# Side-chain preferences of an antibody Fv against a NIPSNAP domain protein

The surface covered by this antibody Fv is mostly helical, bordered by strand and loop residues, and mixes charged side chains with aromatic and aliphatic ones. It belongs to a NIPSNAP domain-containing protein from Bacteroidota. However plausible they seem, all structures and binding effects described here are computed, not measured.

Target sequence: MDLKNGKINNIFHKPETLKQEVKSYKNVKMMIEIRIYKLKKGTSQEYKKVFTQESLPMLRRWSVNVIAYGFSLDDEDTFYLIRGYKDLDDRQQSQDAFYGSDEWRLGPREAIIACIESYNVMIVEADIDLFKKSFSLLT

Starting Fv: VH: QVQLKQSGPGLVAPSQSLSITCTVSGFSLTSYSVSWVRQPPGKGLEWLGVIIHTGSTYYNSALKSRLTISKDNSKSQVFLKMNSLQSEDTARYYCASRGILDPSKHYWGQGTSVTVSA VL: DVLMTQSPLSLPVSLGDQASISCRSSQSLEDFFSPGYLEWYLQKPGQSPKLLIYKVSNRYSGVPNRFSGSGSGTDFTLKISRVEAEDLGVYYCFQTFGRPRTFGGGTKLEIK

This is the structural model for those sequences.
């Protein structure tokens, strides 16, 4: 299920510096998935327990780049999970492998899904290092 | 060259325990899961449980109190133990493997016939 | 437990016929993370079961393209476009969505 081709058009910017300095700013952009779950009322503590004790360690064993996660500051029933990928193909392959695995499907999947009412996903291009720094002071 | 070879007793007395060994070759138990499935004579297939690459186990809930699945990665062996056997446990018992990174890699043992009778 | 219901229980055919086997689950086999959790197996007399189809429609290695799987939600179908003698045996659907994982009751494909 491909929800989006979520590339963001770059805003053209005219550099005012010397010609040779303009060429050095190109970096390889990476893709960031921002996933937000609305949790069923009364399930946030169970979700937190299963996510931190089972899902998160599992994601890391599968080499999924978990950038940030947590609850909304003003709503205990809203949870975010931010992950990094090289591109859309990498995301598809990584998620097919992880969510198709016996480790996930026989492990925390049922408990996690039981807590989730709905979800939204947004996929953007970003510099992962800058994005991680935005969250390191809050977690 | 992938093989799952099963060994264990064919005849078991009521109330006794069953032990079956599944010895695998051609792959590593650190990259495959191994499931156990049984089939009573003339009947369908019943999933019993699984041990995954990390050593975690998951069981058919109706049988959980009587089942233990374990493995020895260095010997390439997976073990099924079932306690308190009764006549309804008479079946052919299979081990079957599946690749963690590639679920299309899927192989079955030859099966072990187990009869529970006095 | 997810109940898997197959029909028909017995399917007599002539060689070369098209065959269609139905599998229905008591609850959806899809979730937010993955499409269908359904497989098809063939067990020939005296043999271990063999995987034919995984993830609803993906043919396992070496399975001829006369086999096709389709369906979604709770309703799934295995089709054989031209039955050959090597296709005879008992077909099982199998769900990997819930715990325990469960098989359908089987469909025997046999000669008329």
């Amino acid at each position: 299920m491909d929800l989006k081709n979520g590339k963001i058009n770059n805003i053209f910017h005219k550099p005012e510096t010397l010609k040779q300095e303009v060429k050095s700013y190109k970096n390889v952009k990476m893709m960031i998935e921002i996933r937000i779950y609305k949790l069923k009322k009364g399930t946030s503590q169970e979700y937190k327990k299963v996510f931190t004790q089972e899902s998160l360690p599992m994601l890391r064993r599968w080499s999924v780049n978990v950038i940030a996660y947590g609850f909304s500051l003003d709503d205990e029933d809203t949870f975010y999970l931010i992950r990094g990928y090289k591109d859309l193909d990498d995301r598809q392959q990584s998620q097919d492998a992880f969510y198709g695995s016996d480790e996930w499907r026989l492990g925390p999947r049922e408990a996690i899904i039981a807590c989730i009412e709905s979800y939204n996903v947004m996929i953007v291009e970003a510099d992962i290092d800058l994005f991680k720094k935005s969250f390191s002071l809050l977690t | 060259q992938v093989q799952l070879k099963q060994s264990g007793p064919g005849l078991v007395a009521p109330s006794q325990s069953l032990s079956i060994t599944c010895t695998v070759s051609g792959f590593s138990l650190t990259s495959y899961s191994v499931s156990w499935v049984r089939q009573p004579p003339g009947k369908g297939l019943e999933w019993l449980g699984v041990i995954i690459h990390t050593g975690s186990t998951y069981y058919n809930s109706a049988l959980k109190s009587r089942l233990t699945i374990s493995k020895d990665n260095s010997k390439s062996q997976v073990f099924l133990k079932m306690n308190s056997l009764q006549s309804e446990d008479t079946a052919r018992y299979y081990c079957a493997s599946r690749g963690i990174l590639d679920p299309s890699k899927h192989y079955w043992g030859q099966g072990t016939s187990v009869t529970v009778s006095a | 437990d997810v109940l898997m219901t197959q029909s028909p229980l017995s399917l007599p055919v002539s060689l070369g016929d098209q065959a269609s086997i139905s599998c229905r689950s008591s609850q959806s086999l899809e979730d937010f993370f993955s499409p269908g959790y359904l497989e098809w197996y063939l067990q020939k007399p005296g043999q271990s079961p063999k995987l034919l189809i995984y993830k609803v429609s993906n043919r396992y290695s070496g399975v001829p393209n006369r086999f096709s799987g389709s369906g979604s939600g709770t309703d799934f179908t295995l089709k054989i476009s031209r039955v050959e003698a090597e296709d005879l045996g008992v077909y099982y659907c199998f769900q990997t969505f819930g715990r325990p994982r469960t098989f359908g009751g089987g469909t025997k494909l046999e000669i008329k």

Numbering is sequential along each chain and follows no antibody scheme. Binder residues are marked VH or VL, and unmarked residues belong to the target. Each mutant is made from, and compared with, the current lead, meaning the best design so far.

## 1. VL R101L

VL Arg101, in CDR-L3, forms a salt bridge with Asp102 while lying near the like-charged Arg105. The prediction for R101L is that binding deteriorates. No reliable pose emerges, but the salt bridge plausibly matters more than any relief from repulsion. The starting design remains the current lead.

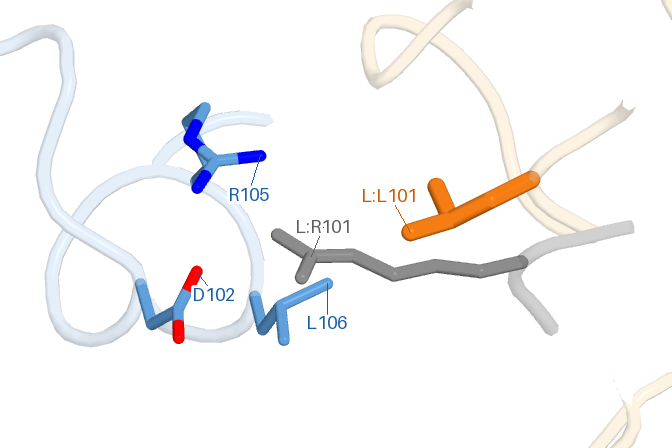
VL R101L beside Asp102, Arg105 and Leu106, with the old side chain gray, the new one orange and target residues blue. Dashes in these pictures mark polar contacts in a single prediction; the text counts only contacts that most of the models share.

## 2. VH T54R/VL D31L

VH Thr54 (CDR-H2) grazes Glu103, while VL Asp31 (CDR-L1) pairs with Arg109 and touches Ile113. The edits are expected to lower affinity and are dropped. VH Arg54 bridges to Glu103 but approaches the positive Arg61, and VH His53 loses Glu103. VL Leu31 keeps both neighbours without the salt bridge. Either electrostatic change could be responsible.

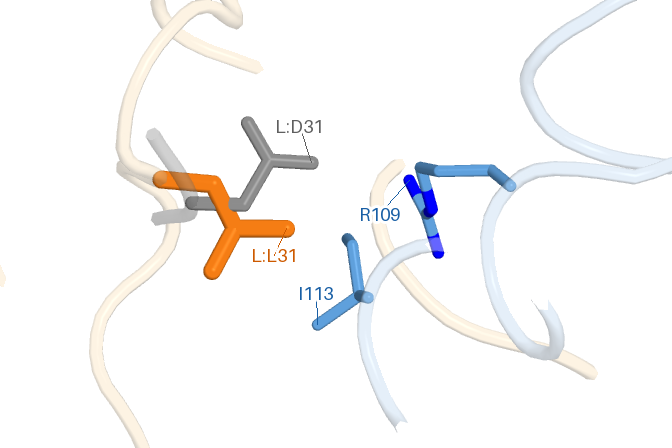
VL D31L with Arg109 and Ile113.

## 3. VH H53M/VL F32L

VH His53 hydrogen-bonds to Glu103, and VL Phe32 rests against Ile116 and Tyr119. Together the edits make predicted binding stronger, and this mutant becomes the current lead. VH Met53 only brushes Trp62 and Glu103, whereas VL Leu32 adds Ile113 and target Tyr37 to the earlier contacts. Leucine may fit this hydrophobic patch better, although neither edit is tested alone.

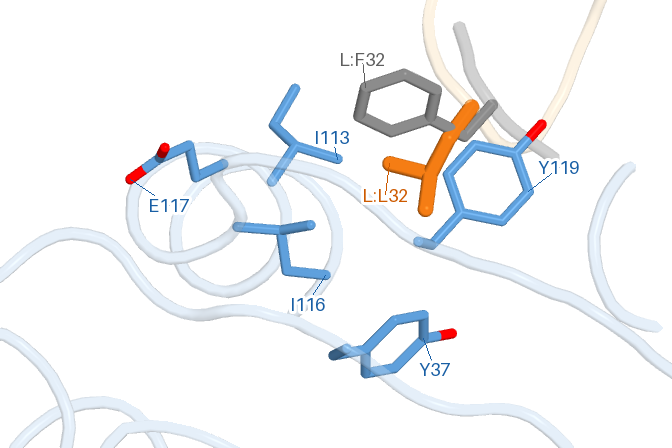
VL F32L among target Tyr37, Ile113, Ile116 and Tyr119.

## 4. VL Y37V/F97D

VL Tyr37 lies against Arg105 and Arg109, and VL Phe97 makes a backbone hydrogen bond to Arg109. The edits leave the modelled hold on the target far looser and are discarded. VL Val37 retains only Arg105, while VL Asp97 forms a salt bridge with Arg109. Charge pairing apparently cannot make up for the aromatic surface removed around these arginines.

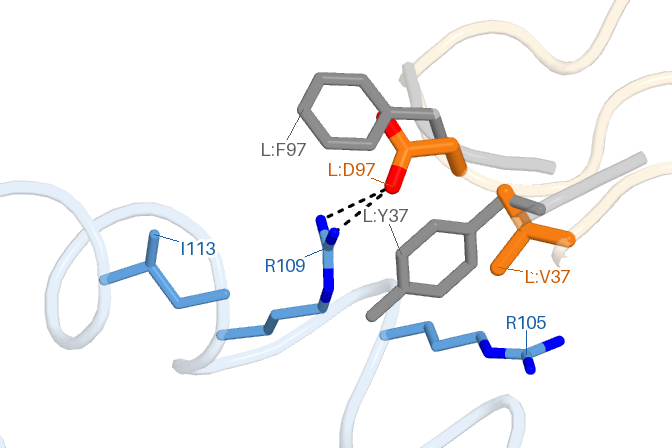
VL Y37V/F97D with Arg105, Arg109 and Ile113.

## 5. VH S33T/VL F33N

VH Ser33 (CDR-H1) hydrogen-bonds to Asp102, and VL Phe33 nestles among Tyr99, Trp104, Ile112 and Ile113. Bearing both substitutions, the Fv is predicted to bind less strongly, so neither is kept. VH Thr33 preserves its bond. VL Asn33 hydrogen-bonds to Arg35 but keeps only Tyr99 from the hydrophobic cluster, making lost packing the likelier cause.

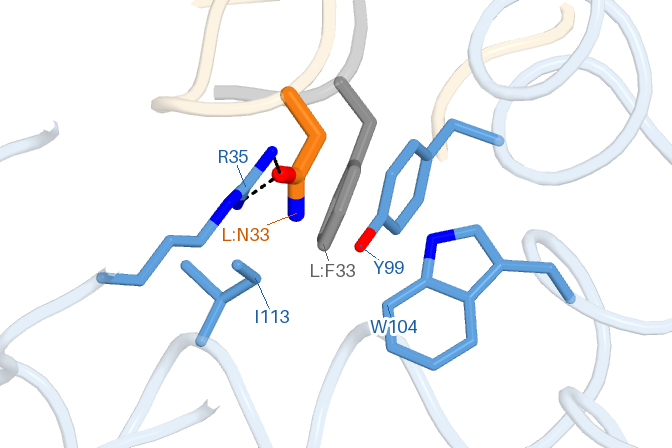
VL F33N with Arg35, Tyr99, Trp104 and Ile113, the old binder overlaid on the new pose.

## 6. VL S34N

VL Ser34 makes only glancing contact with Arg105. In the computational screen, S34N is predicted to weaken binding greatly and is rejected. The asparagine skims Tyr99 and Arg105, while VH Arg98 and VL Arg101 now lie near Arg105. Repulsion may contribute, but the contacts do not readily explain so large a loss.

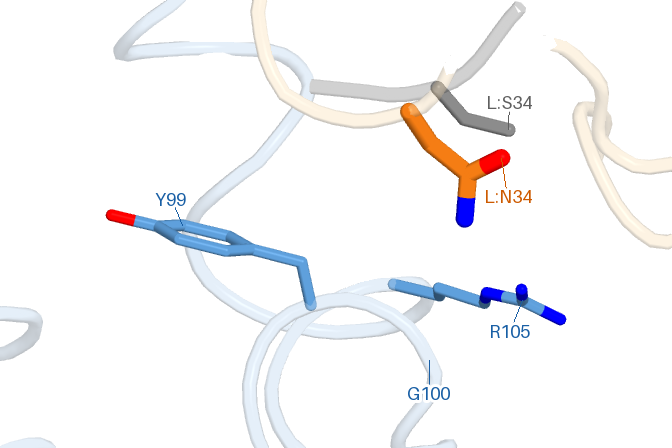
VL S34N near Tyr99, Gly100 and Arg105.

## 7. VH M53N/VL Y37E

VH Met53 lightly touches Trp62 and Glu103, and VL Tyr37 leans on Arg105 and Arg109. Here the computed result is that binding deteriorates sharply, so the current lead stands. VH Asn53 scarcely reaches Glu103. VL Glu37 gains a salt bridge to Arg105 but loses Arg109, suggesting that a broad ring serves better here than an opposite charge.

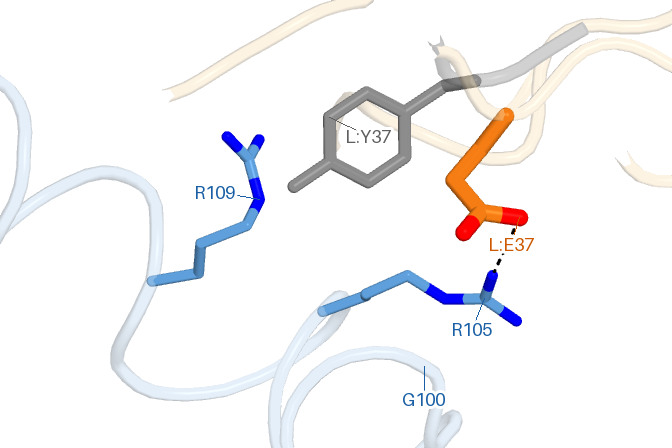
VL Y37E with Gly100, Arg105 and Arg109.

## 8. VH I100F/VL L32S

VH Ile100 (CDR-H3) contacts Trp62, while VL Leu32 covers target Tyr37, Ile113, Ile116 and Tyr119. This pair is expected to reduce affinity and is set aside. VH Phe100 still meets Trp62, but VL Ser32 reaches only Tyr119. A small polar side chain probably leaves the hydrophobic patch underfilled.

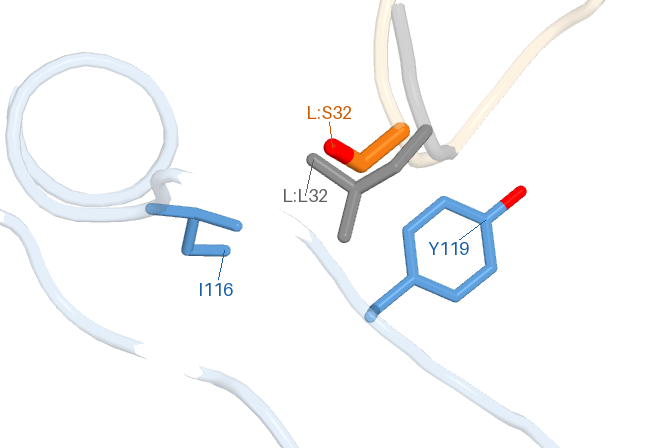
VL L32S with Ile116 and Tyr119, the old binder overlaid on the new pose.

## 9. VL L32N/F33A

VL Leu32 and VL Phe33 jointly span the hydrophobic surface that includes Tyr99, Trp104, Ile113, Ile116 and Tyr119. Replacing both leaves the predicted grip much looser than that of the current lead, which is retained. VL Asn32 touches Tyr119 and makes a backbone hydrogen bond to it, while VL Ala33 hardly reaches Arg35 and Tyr99. The new bond seems poor compensation for the lost nonpolar burial.

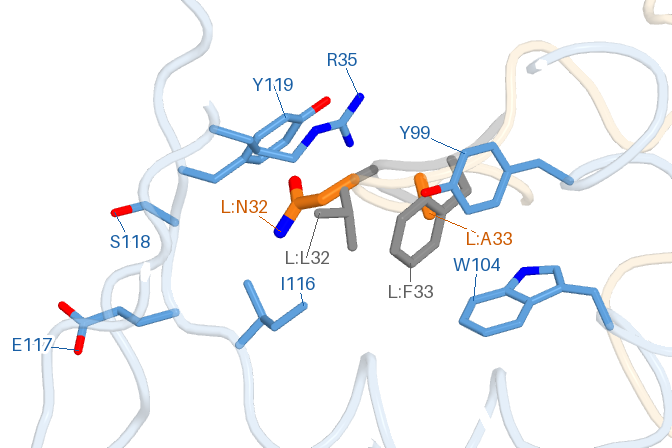
VL L32N/F33A with Arg35, Tyr99, Trp104, Ile116 and Tyr119.

## 10. VL Y37H

This edit changes only VL Tyr37, the ring against Arg105 and Arg109. Bearing histidine, the Fv is computed to bind far less strongly, and the tyrosine stays. VL His37 contacts and hydrogen-bonds to Arg105 but misses Arg109. Aromaticity alone appears insufficient, and tyrosine's greater size may matter.

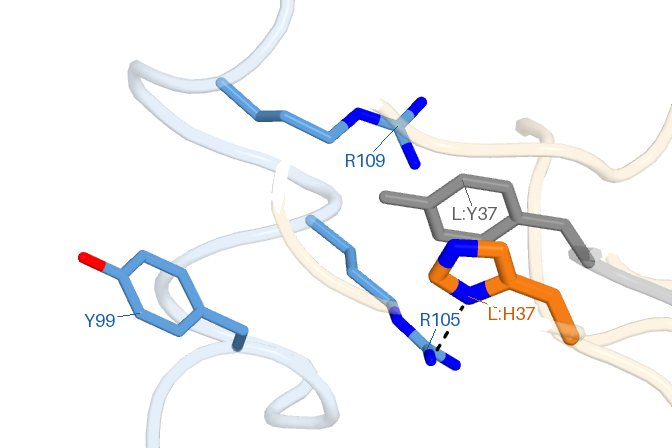
VL Y37H with Tyr99, Arg105 and Arg109.

## 11. VH Y58K/VL F33Y

VH Tyr58 (CDR-H2) rests on Leu106, and VL Phe33 sits among Tyr99, Trp104, Ile112 and Ile113. The edits are expected to leave affinity roughly intact and are not carried forward. VL Tyr33 keeps the ring's contacts and hydrogen-bonds to target Tyr37, while VH Lys58 largely withdraws from Leu106. Both edits may be neutral, or a gain may offset a loss.

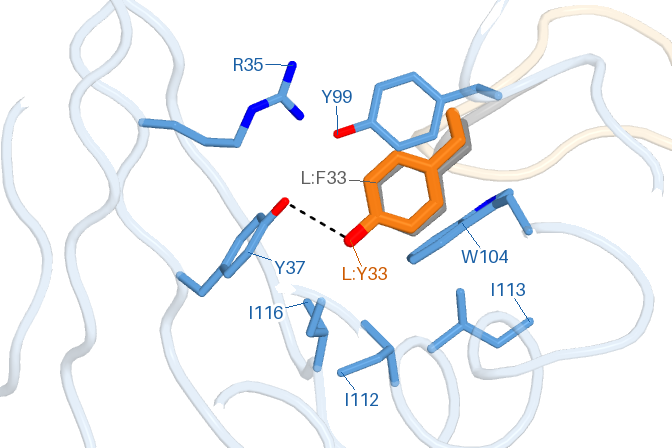
VL F33Y among target Tyr37, Tyr99, Trp104, Ile112 and Ile113.

## 12. VH I100V/VL Y37E

VH Ile100 touches Trp62, and VL Tyr37 flanks Arg105 and Arg109. These edits make modelled binding much weaker and are dropped. VH Val100 keeps Trp62, and VL Glu37 again pairs with Arg105, but the salt bridge from VL Lys55 to Asp96 disappears. Removal of the tyrosine, shared with mutants 4, 7 and 10, is the probable cause.

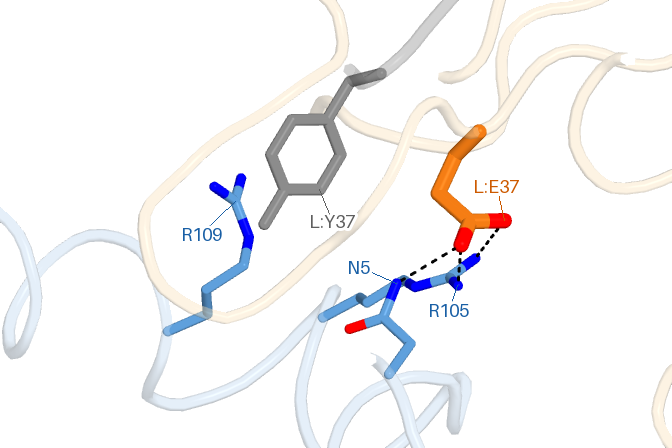
VL Y37E with Asn5, Arg105 and Arg109.

## 13. VH M53Y/VL S34T

VH Met53 only grazes Trp62 and Glu103, as VL Ser34 does Arg105. The edits leave the predicted hold tighter, and this mutant becomes the current lead. VH Tyr53 lies against Glu103 and hydrogen-bonds to it. VL Thr34 hydrogen-bonds to Trp104 and contacts Arg105 and Arg109, the latter now released by VL Tyr37. Unlike asparagine, threonine keeps serine's hydroxyl while adding a methyl group, which may suit this site, though either edit could supply the gain.

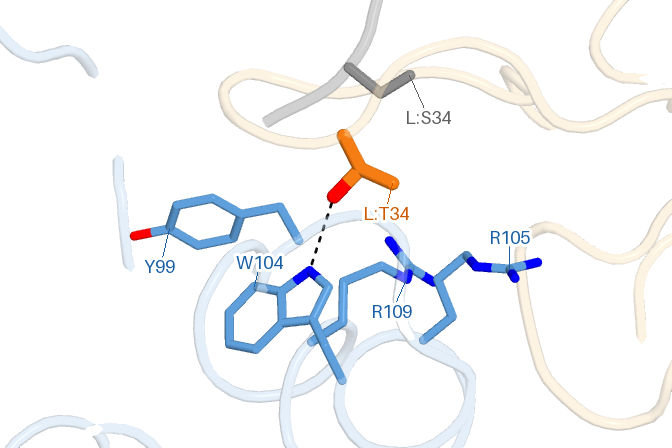
VL S34T with Tyr99, Trp104, Arg105 and Arg109.

## 14. VL R99E

VL Arg99 (CDR-L3) lies along Leu106 and hydrogen-bonds to its backbone. With the charge reversed, the Fv is predicted to bind much less strongly, so the arginine stays. VL Glu99 still touches Leu106 and bridges to Arg105, but the pose shifts and VH Ile52 loses Glu103. The backbone bond, which a carboxylate cannot donate, may help orient the Fv.

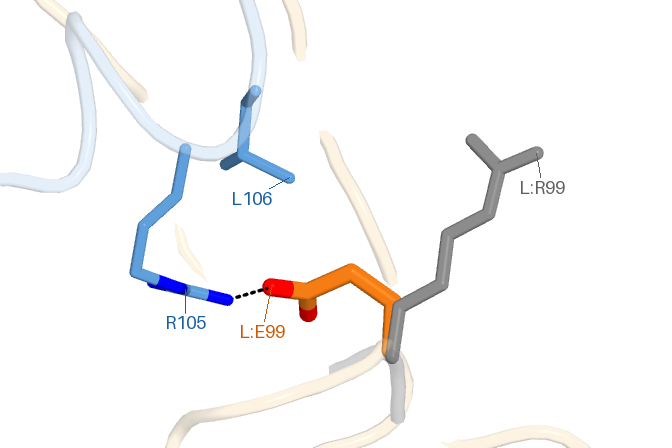
VL R99E with Arg105 and Leu106, the old binder overlaid on the new pose.

## 15. VH S33N

VH Ser33 hydrogen-bonds to Asp102. In the screen, S33N is predicted to strengthen binding, and it joins the current lead. VH Asn33 bonds to the same partner, so the contacts do not explain the gain. The longer amide may reach the carboxylate with better geometry.

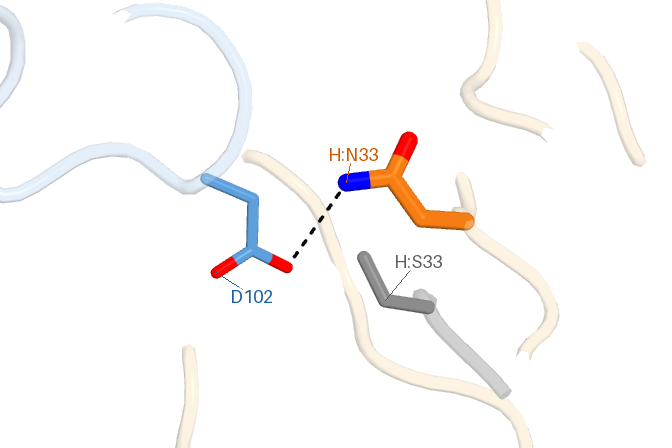
VH S33N beside Asp102.

## 16. VL L32P

In the current lead, VL Leu32 contacts Ile116 and Tyr119. The prediction for L32P is that binding deteriorates severely, and the edit is discarded. VL Pro32 keeps both contacts and adds a backbone hydrogen bond to Arg35, yet CDR-H2 loses interactions with Arg61, Trp62 and Leu106. Proline's constrained backbone may reshape CDR-L1 and so alter how the whole Fv sits.

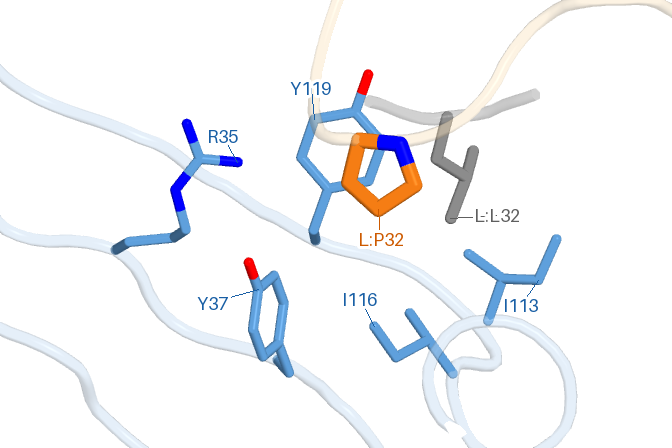
VL L32P with target Arg35, Tyr37, Ile113, Ile116 and Tyr119.

## The resulting design and the target's preferences

The best design is mutant 15, which carries VH S33N/H53Y and VL F32L/S34T and is predicted to bind far better than the starting Fv.

Final sequence: VH: QVQLKQSGPGLVAPSQSLSITCTVSGFSLTSYNVSWVRQPPGKGLEWLGVIIYTGSTYYNSALKSRLTISKDNSKSQVFLKMNSLQSEDTARYYCASRGILDPSKHYWGQGTSVTVSA VL: DVLMTQSPLSLPVSLGDQASISCRSSQSLEDLFTPGYLEWYLQKPGQSPKLLIYKVSNRYSGVPNRFSGSGSGTDFTLKISRVEAEDLGVYYCFQTFGRPRTFGGGTKLEIK

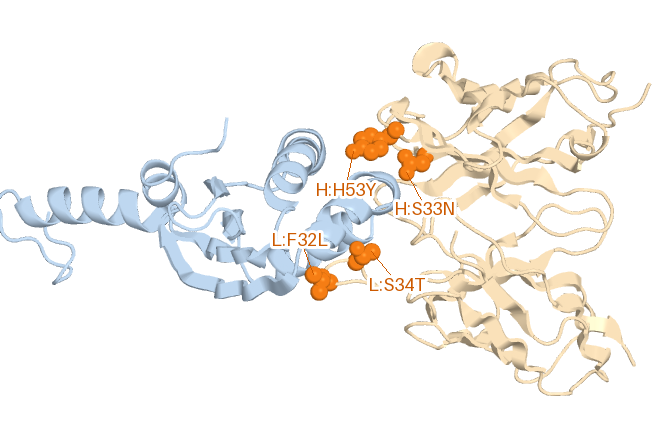
The final complex, with the target pale blue, the binder pale orange and side chains that differ from the start as orange spheres.

The predictions favor a CDR-L1 that covers the target's hydrophobic surface, with leucine at VL 32 against Ile116 and Tyr119 and an aromatic ring at VL 33 among Tyr99, Trp104 and Ile113. Around Arg105 and Arg109 they favor VL Tyr37, the compact hydroxyl-bearing VL Thr34, the acidic VL Asp31 and VL Phe97.

At Asp102, Glu103 and Leu106, the preferred partners are hydrogen-bond donors: VH Asn33 and VL Arg101 for Asp102, VH Tyr53 for Glu103 and nearby Trp62, and VL Arg99 for the Leu106 backbone. Preferences drawn only from paired edits, including those at VH 53, VL 31, VL 33 and VL 97, are less certain.

The predictions disfavor small or polar replacements for the hydrophobic pair at VL 32 and 33, proline at VL 32, asparagine at VL 34 and removal of either CDR-L3 arginine. They also argue against trading established contacts for acids facing the target's arginines: every such mutant forms a new salt bridge, yet each is predicted to bind far worse.